# A nanobody against the sheet and acidic tail of NapD

A surface that mixes exposed hydrophobic side chains with carboxylates poses a chemical problem: a binder must cover the first without stripping the second of water and leaving them unpaired. The gammaproteobacterial chaperone NapD offered such a surface, along its β-strands and C-terminal tail.

NapD sequence: MTEILHIASFIVRHREPGASALDDFLTGAPQMQCVARADGRSIVLCEGESETELMQAIDALQALQGVLGVSLVYHHAEPRDELLQEIEP

Starting nanobody: QVQLQESGGGLVQAGGSLRLSCAASGRTFIPYGMGWFRQAPGKEREFVTAITWLRGITNYADSVKGRFTISRDNAKNTAYLQMNSLKPEDTAVYYCAGRRIDGFGPNGPGVYWGQGTQVTVSS

Modelled complex:
């Protein structure tokens, strides 16, 4: 049973063909979405069930044609039963 | 800047239903999680429910489980809270909250709160 939710964002640096490759890849990956793009960089949000799943996502993104690199910019792991509870004012 | 606007609050009899909406507006706003908190007079703000943006994974406080349902419409940047079988102890100001990733740049994830909407459940 997976009780820990991993929420992460990546910066995917890419050339022009990399944007199309990324978009095609994301069509088959409902746990990931491109949420912003500018200047040869795309921010990808990812919801994973494990750190292993996040690392596999990074590897898959890095293997795309035209991708120059992938950086993990934000990673938050929390128990599902505590989701968003730690964002008190 | 991002704004969250709650709507749907009001006065309802015990056993009744209300549906709250939380619409996100402003620049490019794509939350990775949205939820509701509530605060009754004289009490601390408490967690009610939350939903993740991509997979729709939910979490509910024990006090509302089975009675409240959170959902979202990603195309409208809106989260919904269906409240059924309302009780007087559900009376509170309900606040929408969201976490988001601001595009590129030095800004990391931010937390945003709505202004709140009053829900009053009478006997």
């Amino acid at each position: 049973m997976t009780e820990i939710l991993h929420i992460a964002s990546f910066i995917v640096r890419h050339r022009e063909p990399g944007a199309s490759a990324l978009d095609d890849f994301l069509t088959g990956a409902p746990q990931m979405q491109c949420v912003a793009r500018a200047d040869g960089r795309s921010i990808v949000l990812c919801e994973g069930e494990s750190e292993t799943e996040l690392m596999q996502a990074i590897d898959a993104l890095q293997a795309l044609q035209g991708v120059l690199g992938v950086s993990l910019v934000y990673h938050h792991a929390e128990p599902r039963d505590e989701l968003l509870q730690e964002i008190e004012p | 800047q991002v704004q969250l606007q709650e709507s749907g609050g009001g006065l309802v009899q015990a056993g009744g239903s209300l549906r709250l909406s939380c619409a996100a507006s402003g620049r490019t706003f794509i939350p990775y999680g949205m939820g509701w908190f509530r605060q009754a007079p004289g009490k601390e703000r408490e967690f009610v429910t939350a939903i993740t943006w991509l997979r729709g994974i939910t979490n509910y406080a024990d006090s509302v489980k089975g009675r409240f349902t959170i959902s979202r419409d990603n195309a409208k940047n809106t989260a919904y809270l269906q409240m059924n079988s309302l009780k007087p102890e559900d009376t509170a100001v309900y606040y929408c909250a969201g976490r988001r990733i601001d595009g590129f740049g030095p800004n990391g994830p931010g937390v945003y709160w709505g202004q709140g909407t009053q829900v009053t459940v009478s006997s």

All structures and binding effects here were calculated, and only experiments could confirm them. Numbering runs sequentially along each chain rather than by an antibody scheme. Mutated residues belong to the nanobody, and the residues they touch belong to NapD. Each trial was made from, and compared with, the best design so far, the incumbent.

## CDR1 and CDR3 against the sheet

Trial 1 introduced p.Ile101Leu in CDR3, where isoleucine grazed NapD's Ser9, Ile43 and Tyr74. Predicted affinity was essentially unchanged. Leucine settled against Leu45 and Tyr74, but the nanobody's Arg99 lost its hydrogen bond to His76, perhaps offsetting the gain.

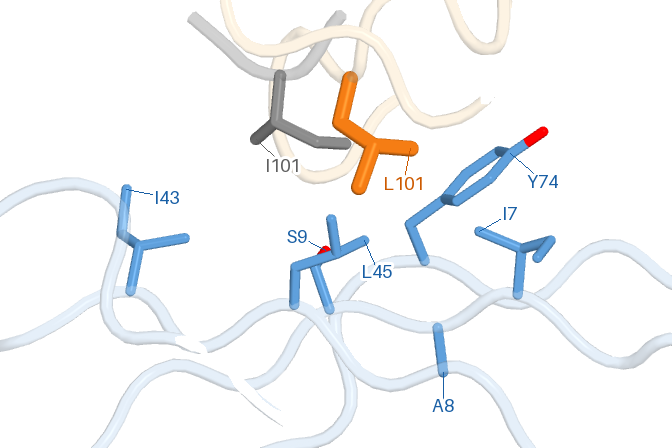
Close-up of p.Ile101Leu with NapD's Ile43, Leu45 and Tyr74, showing the old side chain in gray, the new in orange and target residues in blue. Here and below, any dashes link polar atoms that lie close in one sampled model; the description keeps to bonds found in a majority of the models.

Trial 2 combined p.Tyr32Arg/p.Phe104Tyr. Tyr32, in CDR1, lay against Ile7, Leu45 and Tyr74, hydrogen-bonding to the last, while CDR3's Phe104 rested on Ile43. The pair was expected neither to help nor to hurt. Arg32 formed salt bridges with Glu78 and Glu86, and Tyr104 also reached Ile11. Charge pairing may simply have replaced the lost aromatic contacts.

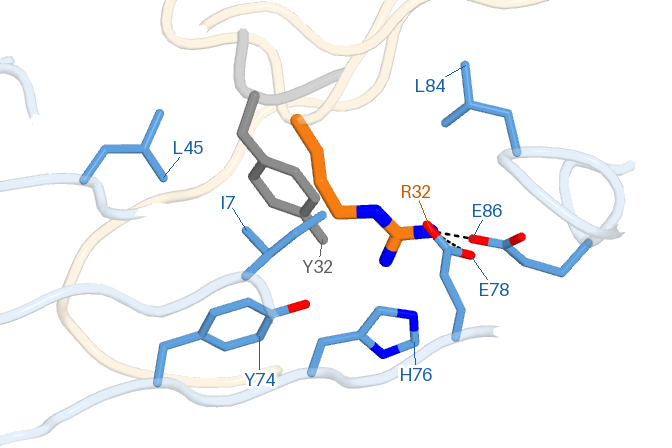
The p.Tyr32Arg mutation with NapD's Ile7, Tyr74, Glu78 and Glu86.

In trial 3, p.Tyr32Gln/p.Gly103Ala changed the same tyrosine and a CDR3 glycine with no steady contact. Again, expected affinity held level. Gln32 kept the packing without the hydrogen bond, and Ala103 only brushed Ala36 and Ile43, suggesting that the ring at 32 was dispensable. The starting design remained the incumbent.

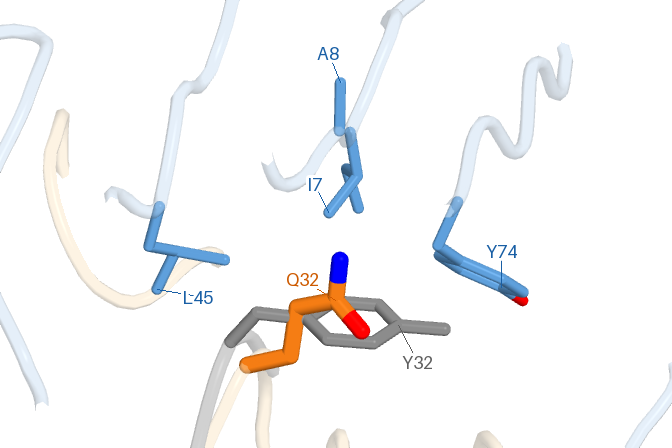
The p.Tyr32Gln mutation with NapD's Ile7, Leu45 and Tyr74.

## CDR2 and its neighbors, from sheet to tail

Trial 4 tested p.Leu54Ser/p.Phe104Leu. Besides Phe104 on Ile43, this altered a CDR2 leucine that covered Gln31, Met32, Gln33, Leu45 and Glu47 and made a backbone hydrogen bond to Glu47. The combination was expected to reduce affinity. No reliable pose emerged, though a small polar serine would plausibly leave that broad patch uncovered.

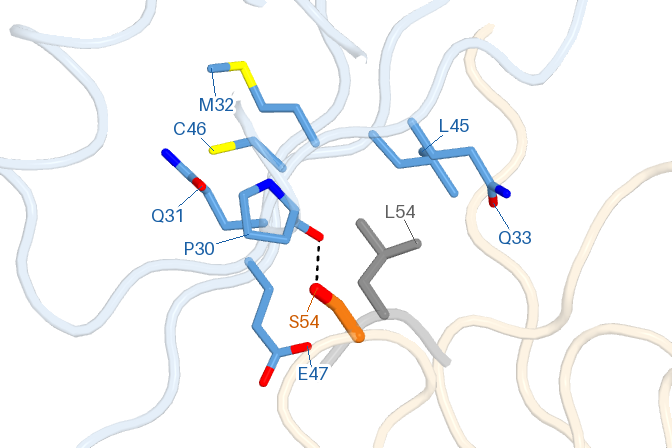
The p.Leu54Ser mutation with NapD's Gln31, Gln33, Leu45 and Glu47.

Trial 5 made the single mutation p.Thr52Arg in CDR2, where threonine hydrogen-bonded to Glu47 and touched Leu83. It was expected to enhance affinity and became the incumbent. Arginine formed salt bridges with Glu47 and Glu78, hydrogen-bonded to the backbone of Pro79 and Arg80, and lay against Leu5 and Leu83. A long cation tying sheet to tail apparently outweighed the backbone hydrogen bonds to Glu47 that nanobody residues 53 to 55 lost.

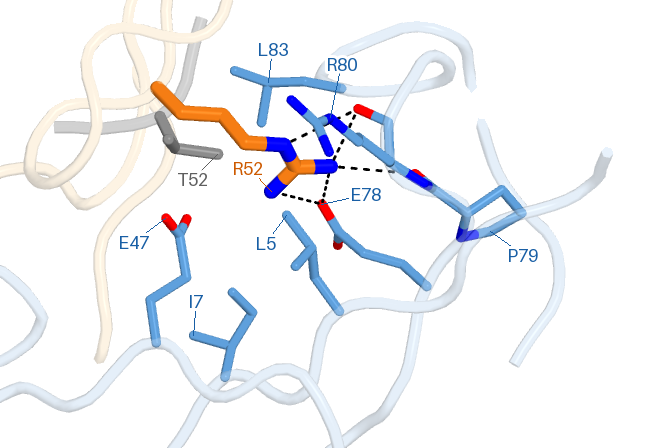
The p.Thr52Arg mutation with NapD's Leu5, Glu47, Glu78, Arg80 and Leu83.

Trial 6 isolated p.Phe104Leu, whose phenylalanine now had no steady partner. The predicted effect was neutral, and it was not kept. Leucine touched Ile11 and Ile43, but the nanobody's Arg55 lost its salt bridge to Glu49, a possible trade.

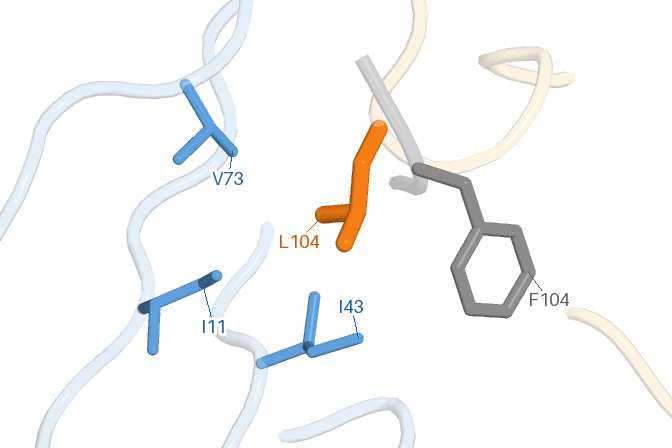
The p.Phe104Leu mutation with NapD's Ile11, Ile43 and Val73.

Trial 7 brought p.Ala50Ser/p.Leu54Phe to CDR2. Ala50 sat against the tail's Leu83 and Leu84, and Leu54 still covered the patch around Gln33 and Leu45. A large reduction in affinity was expected. The complex could not be modelled with confidence, and either mutation might have been responsible.

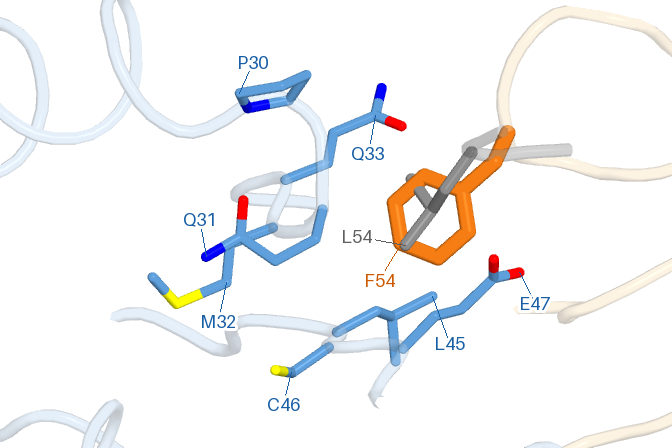
The p.Leu54Phe mutation with NapD's Gln31, Gln33, Leu45 and Glu47.

Trial 8, p.Ala50Ser/p.Phe104Leu, paired the same alanine with the disengaged CDR3 phenylalanine. This too was expected to hurt badly, and gave no trustworthy pose. Because Leu104 alone had been neutral, Ser50 was the likely cause, perhaps by pressing a hydroxyl against two leucines.

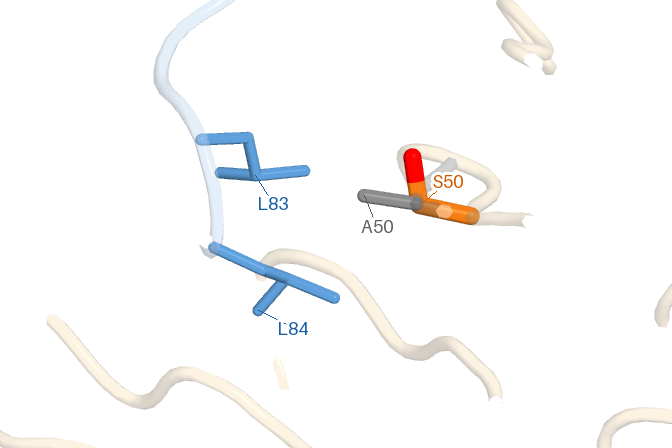
The p.Ala50Ser mutation with NapD's Leu83 and Leu84.

In trial 9, p.Ile51Glu replaced a CDR2 residue that merely grazed Leu83. Affinity was expected to fall sharply, and no dependable pose was found. So slight a contact could not explain this. Position 51 usually faces a nanobody's core, where a charge could unsettle the loop.

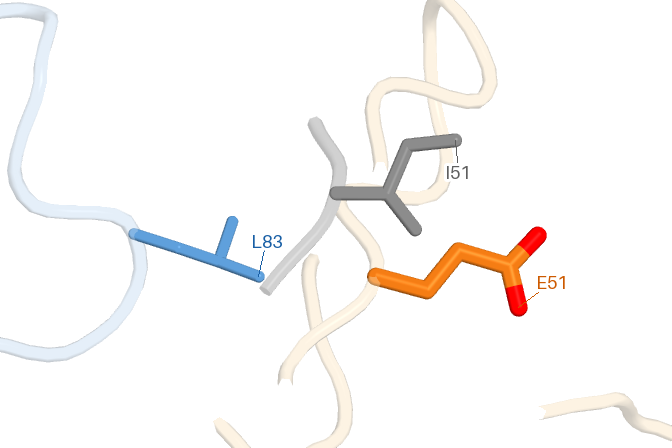
The p.Ile51Glu mutation with NapD's Leu83.

## The loops over the hydrophobic strands

Trial 10 tested p.Gly103Tyr/p.Phe104Leu, where the glycine skimmed Ser9 and Ile43 and the phenylalanine had no steady contact. The pair was expected to help, and both were carried forward. Tyr103 covered Val35 and Ile43 and made a backbone hydrogen bond to Ser9, while Leu104 met Ile11 and Ile43. Given leucine's neutrality alone, the tyrosine probably supplied the gain, possibly with its neighbor's support.

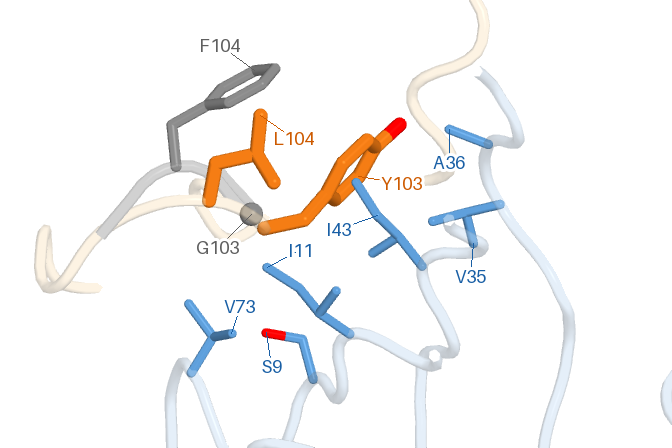
The p.Gly103Tyr/p.Phe104Leu mutations with NapD's Ser9, Ile11, Val35 and Ile43.

Trial 11 applied p.Pro31Ile/p.Trp53Pro to two marginal contacts, CDR1's Pro31 with Leu45 and CDR2's Trp53 with Gln33. With affinity expected to be enhanced, this became the incumbent. Ile31 lay against Val35 and Leu45, whereas Pro53 hardly reached Glu47. Elsewhere in the nanobody, Arg55 regained its backbone bond to Glu47 and Arg99 paired with Glu78, although Tyr32 lost contacts. Hydrophobic coverage and loop reshaping could each have contributed.

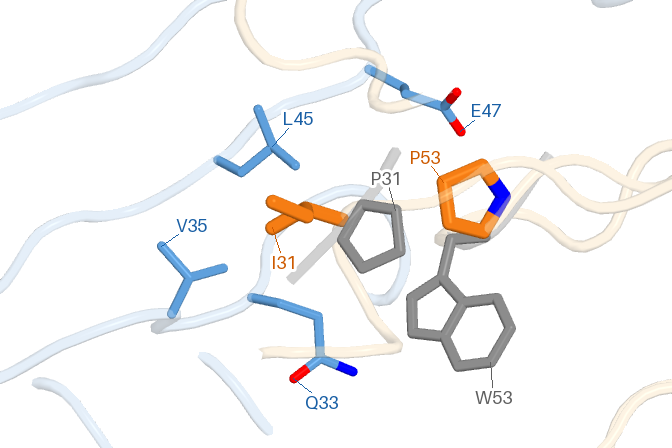
The p.Pro31Ile/p.Trp53Pro mutations with NapD's Gln33, Val35, Leu45 and Glu47.

Trial 12 combined p.Ile30Thr/p.Leu54Phe. CDR1's Ile30 rested on Gln33 and Val35, and Leu54 on Gln31, Gln33, Leu45, Cys46 and Glu47. Together they were expected to enhance affinity, and both were kept. Thr30 hydrogen-bonded to Gln33 and Phe54 spread over most of leucine's patch, though the nanobody's Ala50 left the tail leucines. Credit could not be divided, but phenylalanine's acceptance here cast further suspicion on Ser50 in trial 7.

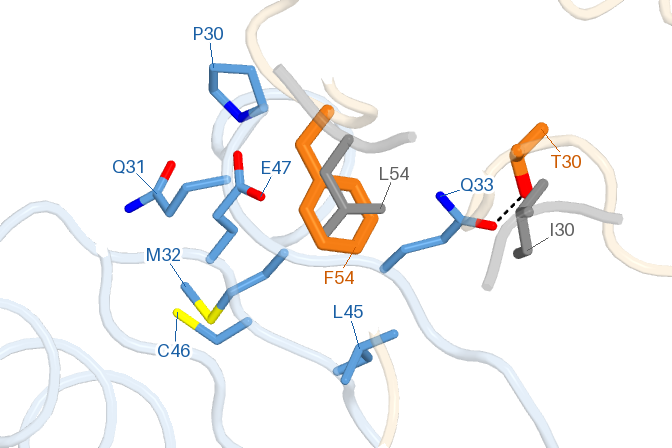
The p.Ile30Thr/p.Leu54Phe mutations with NapD's Gln31, Gln33, Leu45 and Glu47.

Trial 13 made p.Ile101Arg/p.Tyr103Val in CDR3. By now Ile101 lay against Ile7 and Glu47, and Tyr103 only brushed Tyr74. The pair was expected to hurt substantially. Arg101 touched Leu83 and paired with Glu78, while the nanobody's Arg99 lost that salt bridge. Val103 met Val35 and made a backbone bond to Ser9. The new arginine may have displaced an existing partner while uncovering Ile7, though valine could also have been costly.

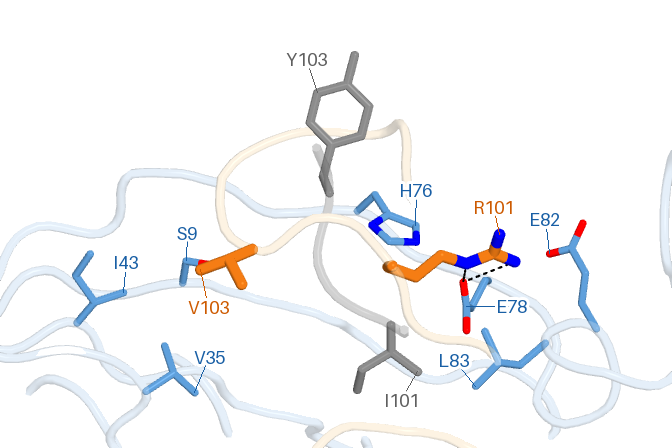
The p.Ile101Arg/p.Tyr103Val mutations with NapD's Ser9, Val35, Glu78 and Leu83.

## The acidic rim and adjoining contacts

In trial 14, p.Arg55Gly removed a CDR2 side chain that touched Gln31 and formed salt bridges with Glu49 and Glu53. A steep loss of affinity was expected. No credible pose remained, plausibly because both charge pairs were gone and the loop had loosened.

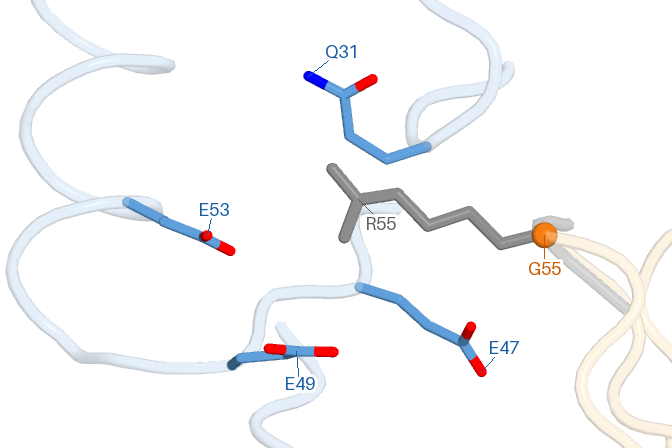
The p.Arg55Gly mutation with NapD's Gln31, Glu49 and Glu53.

Trial 15, p.Phe54Tyr/p.Tyr103Val, altered the ring over Gln31, Gln33, Leu45 and Glu47, along with the tyrosine grazing Tyr74. It was expected to reduce affinity severely, and its pose was uncertain. The added hydroxyl might have fitted poorly, but Val103, shared with trial 13, was equally suspect.

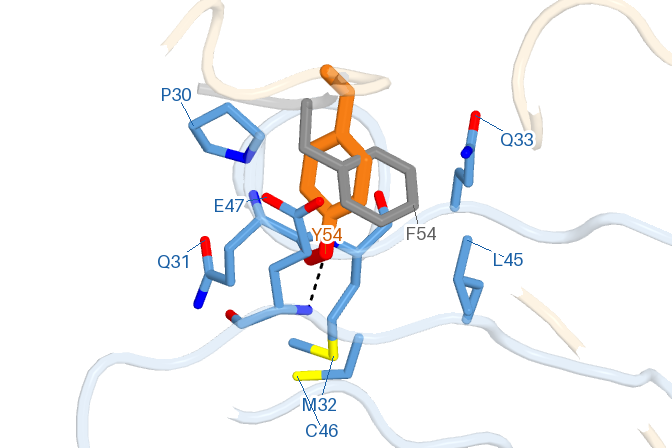
The p.Phe54Tyr mutation with NapD's Gln31, Gln33, Leu45 and Glu47.

Trial 16 tested p.Asn59Arg/p.Arg99Ile. CDR2's Asn59 touched Asp81, while CDR3's Arg99 paired with Glu78 and hydrogen-bonded to the Leu83 backbone. The exchange was expected to hurt greatly. Arg59 bonded to the backbone of Asp81 and Leu83, and Ile99 rested on Leu84. Neither replaced the salt bridge to Glu78, a plausible source of the loss.

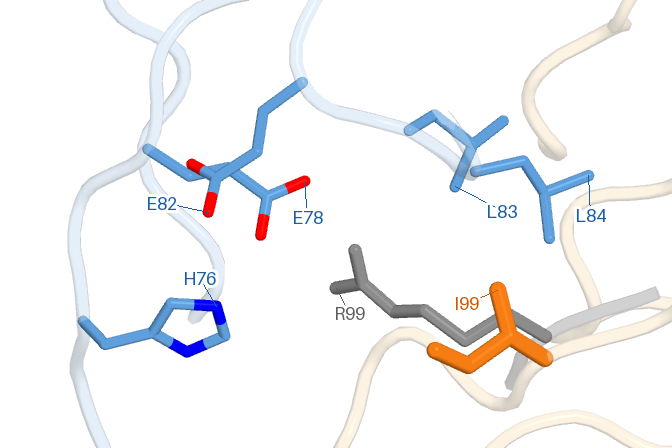
The p.Arg99Ile mutation with NapD's Glu78, Leu83 and Leu84.

Trial 17 introduced p.Pro53Gly/p.Val111Gly, where the proline barely reached Glu47 and CDR3's valine lay against Leu84. Affinity was expected to drop markedly, with no convincing pose. Two glycines may have made the loops too mobile, besides removing cover from Leu84.

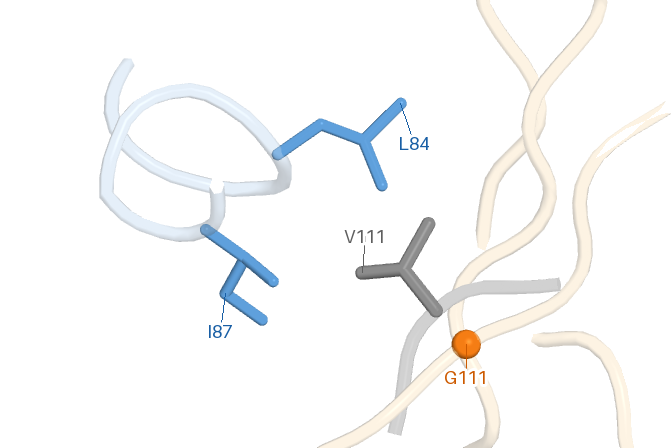
The p.Val111Gly variant laid onto the earlier design's pose, with NapD's Leu84 and Ile87.

Trial 18 tried p.Asp102Val/p.Tyr103Phe in CDR3, where aspartate touched Leu45 and tyrosine brushed Tyr74. No appreciable change in affinity was expected, so the incumbent stayed. Val102 covered Leu45 and Tyr74, and Phe103 met His76 and made a backbone bond to Tyr74. These gains may have been offset as the nanobody's Arg55 lost Glu49 and its Arg99 lost the Leu83 backbone.

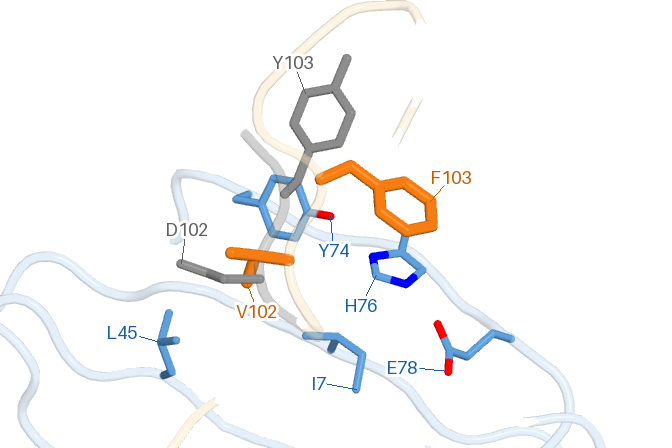
The p.Asp102Val/p.Tyr103Phe mutations with NapD's Leu45, Tyr74 and His76.

Trial 19 placed p.Gly33Val in CDR1, at a glycine that just reached Leu83. It was expected to reduce affinity. Valine contacted both Leu83 and Leu84, so the contacts did not explain the loss. Crowding or backbone strain was possible.

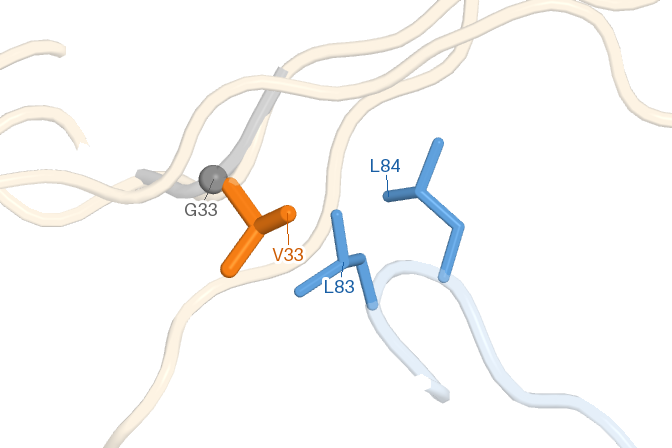
The p.Gly33Val mutation with NapD's Leu83 and Leu84.

## What NapD wants from a binder

The best design came from trial 12 and carried p.Ile30Thr/p.Pro31Ile/p.Thr52Arg/p.Trp53Pro/p.Leu54Phe/p.Gly103Tyr/p.Phe104Leu. It was expected to bind far more strongly than the start, with a moderately confident modelled interface.

Final nanobody: QVQLQESGGGLVQAGGSLRLSCAASGRTFTIYGMGWFRQAPGKEREFVTAIRPFRGITNYADSVKGRFTISRDNAKNTAYLQMNSLKPEDTAVYYCAGRRIDYLGPNGPGVYWGQGTQVTVSS

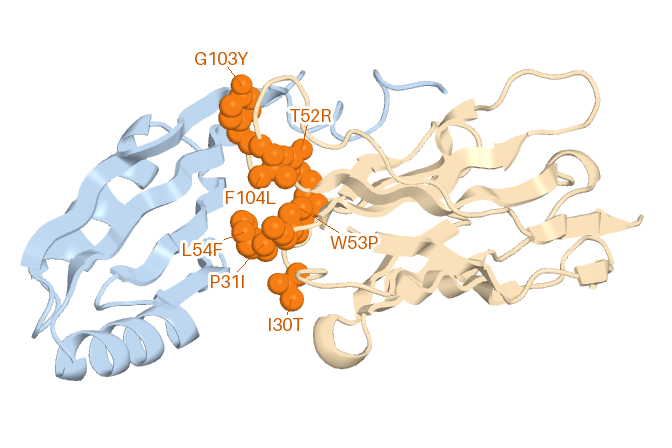
The final complex, with NapD in pale blue, the nanobody in pale orange and side chains differing from the start as orange spheres.

The predictions favored arginines facing NapD's glutamates: nanobody Arg52 between Glu47 and Glu78, Arg55 at Glu49 and Glu53, and, on less direct evidence, Arg99 at Glu78. They also favored hydrophobic cover, with Ile31 and Phe54 over the target's Leu45, Ile101 over Ile7, and Phe37 and Val111 against Leu84. Thr30 offered a polar partner to Gln33, while Pro53 and an aromatic residue at 103 may have served mainly to shape their loops.

The predictions argued against serine at nanobody position 50, glutamate at 51, valine at 33 and glycine at 55. Serine or tyrosine at 54, arginine at 59 or 101, isoleucine at 99, valine at 103 and glycine at 53 or 111 appeared only in unfavorable pairs, so their individual costs remained uncertain.